The target is a DUF1905 domain-containing protein from Bacillota.

Target sequence: MRINMSKEFNAVLQKLEGKMEWIVFYIPFSIEEEYRTRSRFNVQAIIDGHPFSGTLLPSKNGHYMVYNKKIKSICKKEIGDSIHVVLKPDVQERVLDIPNYILEKIRSNPIANSRFNELPYYIKREEINKIEESKKEETKIRRLEKLIQRLTNNI

Starting binder: ESAFARGVKRVIRIIADLVYFNEPSKVQDLRNAAEKYPQYSAPLLEIIKKYQEMKAAGGEERERLRGILAGYAELVINQGLDDIEADAKARAQ

All structures and binding outcomes described here were computed, not measured.

## Design 1: E23P + A42M

With E23P + A42M, predicted binding was about the same as for the starting binder, which stayed the reference, the best design so far. Proline in the binder's loop removed a salt bridge to target Arg150, suggesting that this bridge was dispensable. On helix 3, methionine lay against target Lys19, as alanine had.

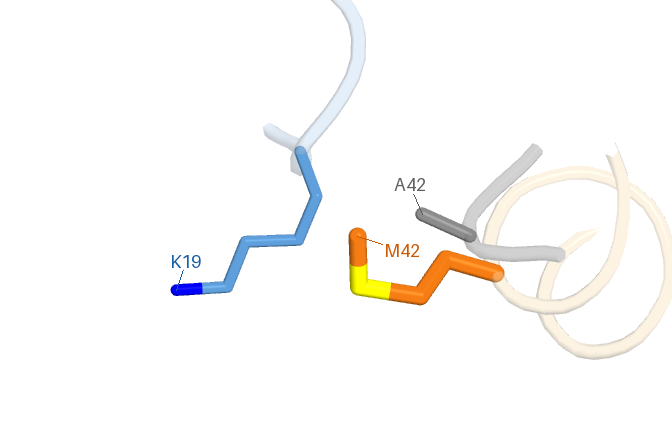
A42M beside target Lys19, with the old side chain gray, the new one orange and the target blue. Only one of the repeated predictions is pictured each time, with dashes for its possible hydrogen bonds; the text counts only contacts that most of the models share.

## Design 2: Y20R + G71S

Y20R + G71S made predicted binding far weaker. On binder helix 1, Tyr20 had rested against target Leu119 and Pro120; arginine hydrogen-bonded to the Glu118 backbone but left Pro120. Ser71, on helix 4, gained a hydrogen bond to the target's Pro58 backbone. Lost ring packing may have outweighed both bonds, though either change could be responsible.

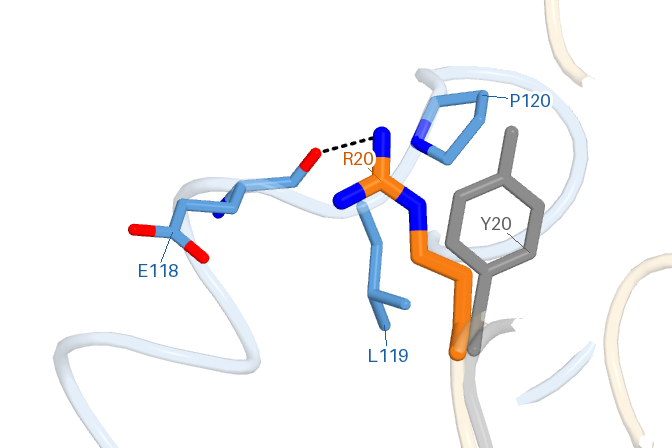
Y20R with target Glu118, Leu119 and Pro120.

## Design 3: N22I + Q39I

N22I + Q39I left predicted binding essentially unchanged. The binder's loop residue 22 still met target Asn154, adding a hydrogen bond through its own backbone, while Ile39 on helix 3 only grazed target Met20. Neither isoleucine seemed to find much new hydrophobic surface.

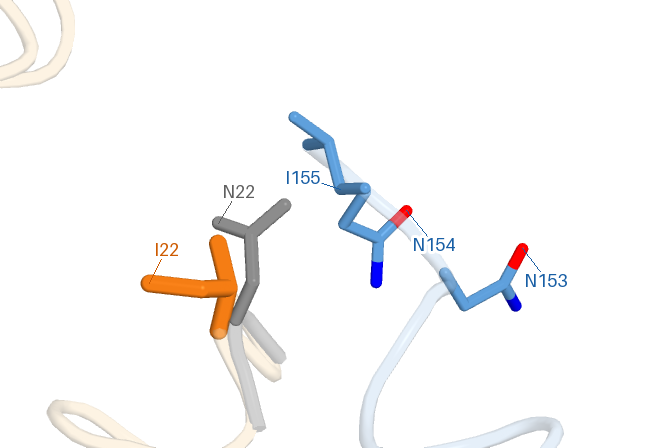
N22I near target Asn153, Asn154 and Ile155.

## Design 4: Y72D + Q79D

After Y72D + Q79D, both on helix 4, predicted binding was much as before. Binder residue 72 traded packing against target Leu16 and Trp22 for a salt bridge to Lys19, perhaps an even exchange. Asp79 preserved the glutamine's hydrogen bond to target Trp22.

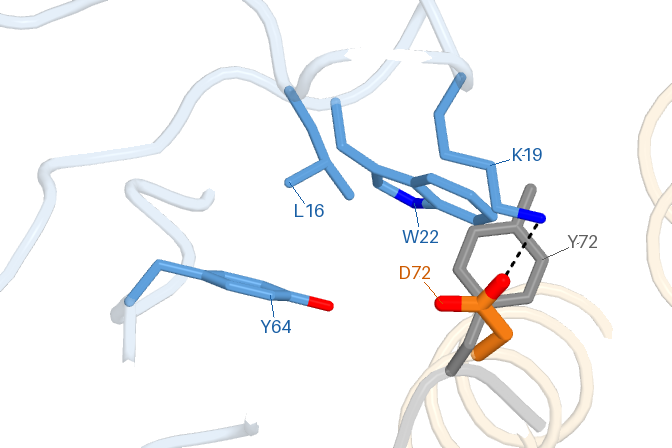
Y72D among target Leu16, Lys19, Trp22 and Tyr64.

## Design 5: Y72L + L75F

Y72L + L75F brought no clear shift in predicted binding. Binder residue 72 moved from target Leu16 to Met20 while keeping Trp22, and the larger Phe75 reached target Leu57 as well as Trp22 and Val66. Hydrogen bonds lost by binder Phe21 and Gln79 may have offset the extra packing.

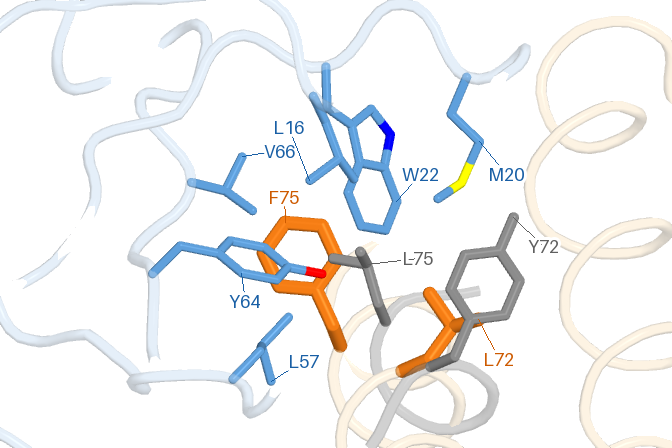
Y72L + L75F with target Leu16, Met20, Trp22, Leu57 and Val66.

## Design 6: Y72F + E74A

For Y72F + E74A, predicted binding stayed level with the reference. Binder Phe72 settled against target Met20 and Trp22. Ala74, also on helix 4, still touched target Arg40 but gave up the salt bridge and the contact with Pro120, so neither appeared essential here.

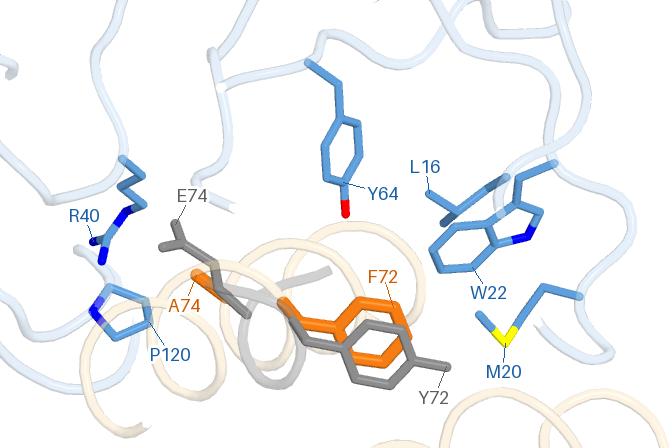
Y72F + E74A with target Met20, Trp22, Arg40 and Pro120.

## Design 7: Y20W + Y72W

Y20W + Y72W gave similar predicted binding. Binder Trp72 hydrogen-bonded to target Tyr64. Trp20 bonded to the target's Glu118 backbone, as arginine had, but retained both Leu119 and Pro120. That contrast suggests this nonpolar patch prefers a broad aromatic face.

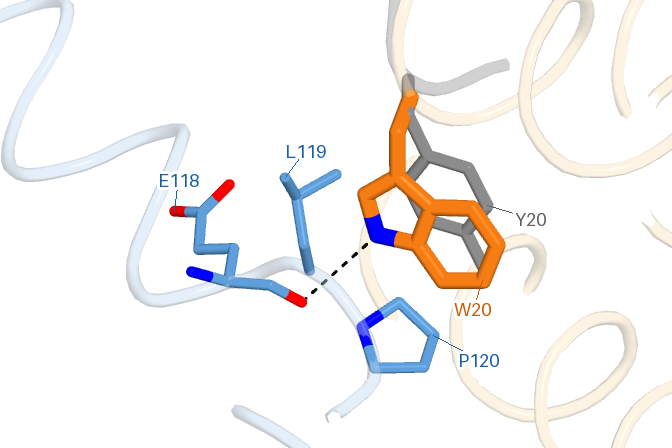
Y20W beside target Glu118, Leu119 and Pro120.

## Design 8: Q39N + I77L

With Q39N + I77L, predicted binding hardly moved. Neither amide at binder position 39 made a lasting target contact. On helix 4, leucine took over isoleucine's contact with target Ile123, preserving a hydrophobic pairing.

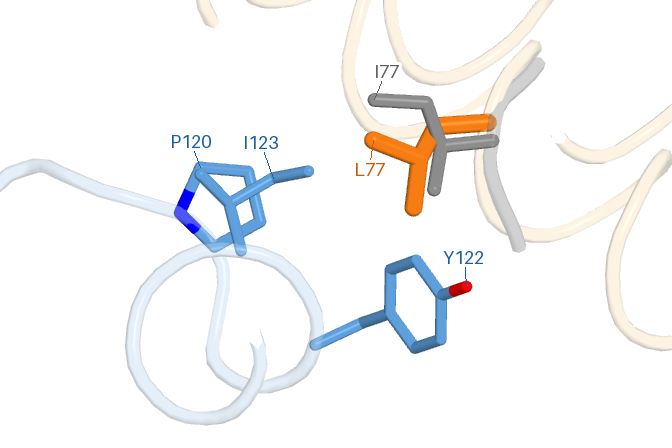
I77L near target Pro120, Tyr122 and Ile123.

## Design 9: E74S + I77L

E74S + I77L roughly matched the reference in predicted binding. The binder's short Ser74 only brushed the target and lost the salt bridge to Arg40, while Leu77 lay against target Pro120 and Ile123. Again, the charge at position 74 seemed optional.

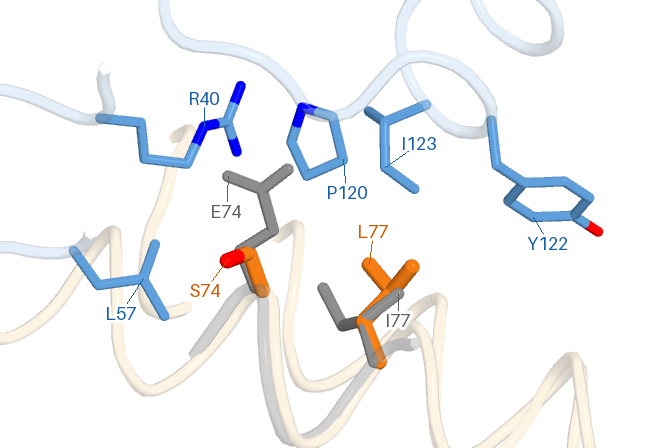
E74S + I77L with target Arg40, Leu57, Pro120 and Ile123.

## Design 10: K55A + L81I

K55A + L81I made little difference to predicted binding. Binder position 55, on helix 3, had no persistent target contact before or after. On helix 4, Ile81 met target Tyr122 as the equally sized leucine had.

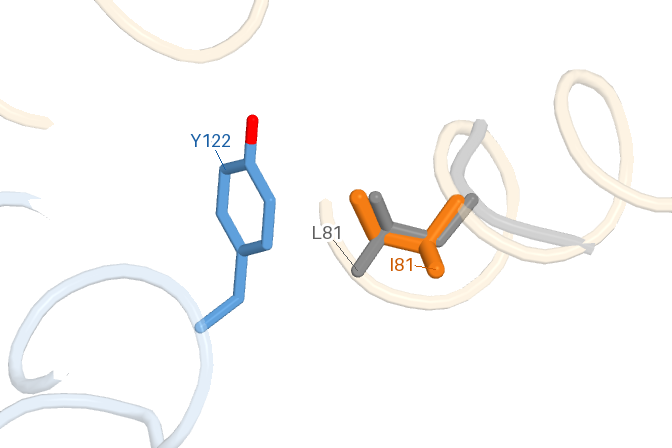
L81I beside target Tyr122.

## Design 11: A42G + L81A

After A42G + L81A, predicted binding held steady. Without its methyl group, binder residue 42 nearly lost touch with target Lys19. Ala81 still reached target Tyr122, suggesting that a small side chain sufficed there.

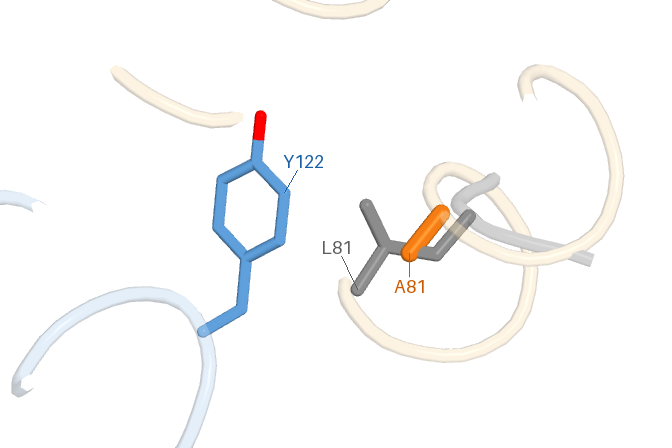
L81A beside target Tyr122.

## Design 12: L75F + L81F

L75F + L81F weakened predicted binding. Binder Phe75 again added target Leu57, and Phe81 kept target Tyr122, but binder Ile12 lost that tyrosine, and Phe21 and Tyr72 also shed contacts. Since L75F was tolerated in design 5, crowding at position 81 is plausible, although Phe75 might instead fit poorly alongside Tyr72.

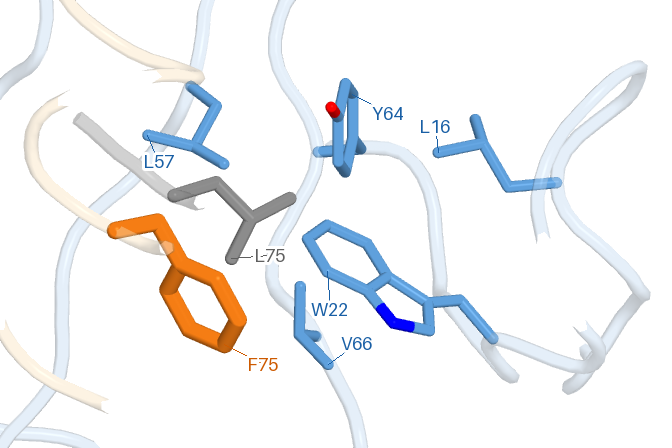
L75F among target Leu16, Trp22, Leu57, Tyr64 and Val66.

## Design 13: A42E + P43A

With A42E + P43A, predicted binding was stronger, and both changes entered the new reference. These helix 3 residues still met target Lys19 and Met20, respectively, while binder Leu75 shifted from target Val66 to Tyr64. Glutamate may complement the lysine's charge, but no salt bridge appeared, and the contacts do not clearly explain the gain.

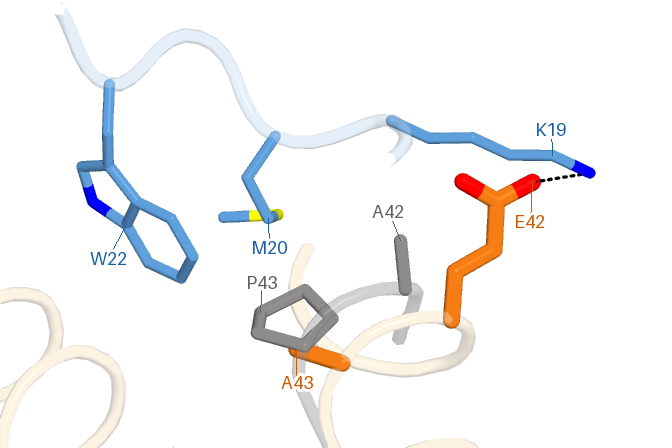
A42E + P43A with target Lys19, Met20 and Trp22.

## Design 14: A43P + G67Y

A43P + G67Y strengthened predicted binding further, and this design became the reference. The restored proline kept the contact with target Met20. On binder helix 4, Gly67 had only skimmed target Arg38 and Pro58, whereas tyrosine lay against Arg38 and Ser39. Aromatic rings pack well against arginine, making Tyr67 the likelier contributor, though it was not tested alone.

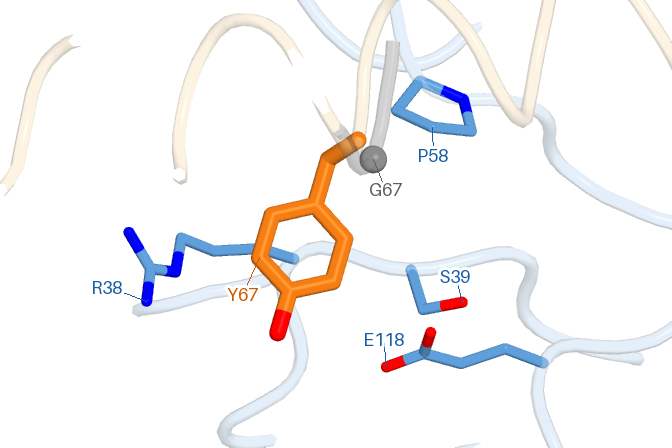
G67Y with target Arg38, Ser39, Pro58 and Glu118.

## Design 15: Y20R + Y72T

Y20R + Y72T left predicted binding far weaker than the new reference's. Binder Arg20 again lost target Pro120, and now sat near the like charge of Arg40. Thr72 scarcely reached target Trp22, and binder Glu42 lost a hydrogen bond to the target's Lys19 backbone. Position 72 had tolerated varied replacements, so suspicion falls mainly on Y20R.

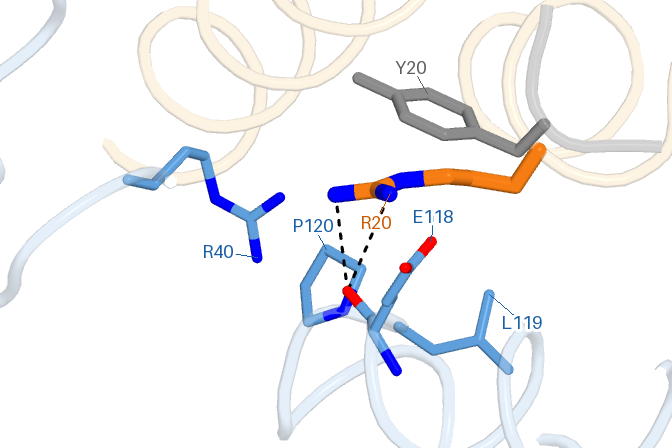
Y20R with target Arg40, Glu118, Leu119 and Pro120.

## Design 16: F21G + Y67H

For F21G + Y67H, predicted binding was about unchanged. Binder His67 kept the tyrosine's contacts with target Arg38 and Ser39. On helix 1, Gly21 gave up packing against target Leu119, Glu127, Leu147, Arg150 and Leu151, making only a backbone hydrogen bond to Asn153. Binder Tyr20 gained target Ile123, but the contacts hardly explain why so large a loss was tolerated.

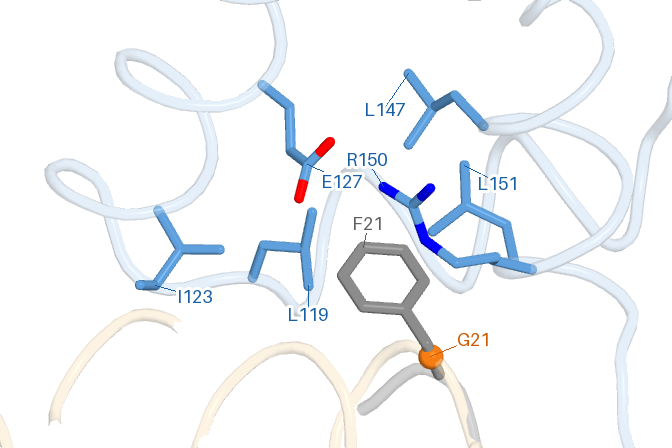
F21G among target Leu119, Ile123, Glu127, Leu147, Arg150 and Leu151.

## Design 17: Y67R + E74Y

Y67R + E74Y produced weaker predicted binding. Binder Arg67 lost target Ser39 and put a positive charge beside Arg38. Tyr74 added target Thr55 but gave up the salt bridge to Arg40. As that bridge had seemed expendable, repulsion at position 67 or bulk at 74 is the likelier cause.

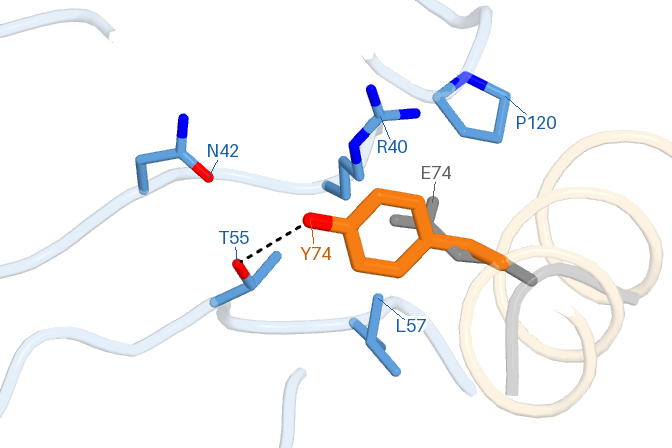
E74Y with target Arg40, Thr55, Leu57 and Pro120.

## The best design and what the target favors

Design 14 was best overall. It differed from the start by A42E + G67Y, with far stronger predicted binding and a confidently modelled interface.

Final binder: ESAFARGVKRVIRIIADLVYFNEPSKVQDLRNAAEKYPQYSEPLLEIIKKYQEMKAAGGEERERLRYILAGYAELVINQGLDDIEADAKARAQ

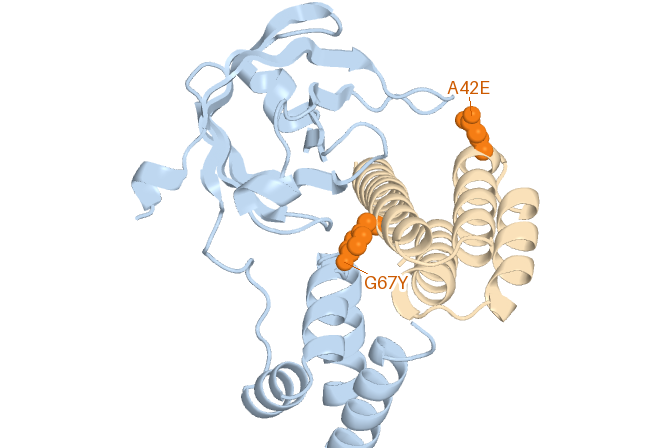
The final complex, with the target pale blue, the binder pale orange and the side chains of A42E + G67Y as orange spheres.

The predictions favor an aromatic residue at binder position 20, against target Leu119 and Pro120. They also favor glutamate at 42, beside target Gly18 and Lys19, and a ring such as tyrosine or histidine at 67, against target Arg38 and Ser39. Each preference is inferred from paired changes.

Around these, binder Ile12, Ala16, Ile77 and Leu81 covered target Tyr122 and Ile123 with nonpolar side chains, while binder Tyr72, Leu75 and Gln79 gathered around target Trp22. The binder's Phe21 ring and its salt bridges from Glu23 and Glu74 appeared replaceable. The predictions argue most strongly against arginine at 20, and also against pairing arginine at 67 with tyrosine at 74, or placing phenylalanine at both 75 and 81.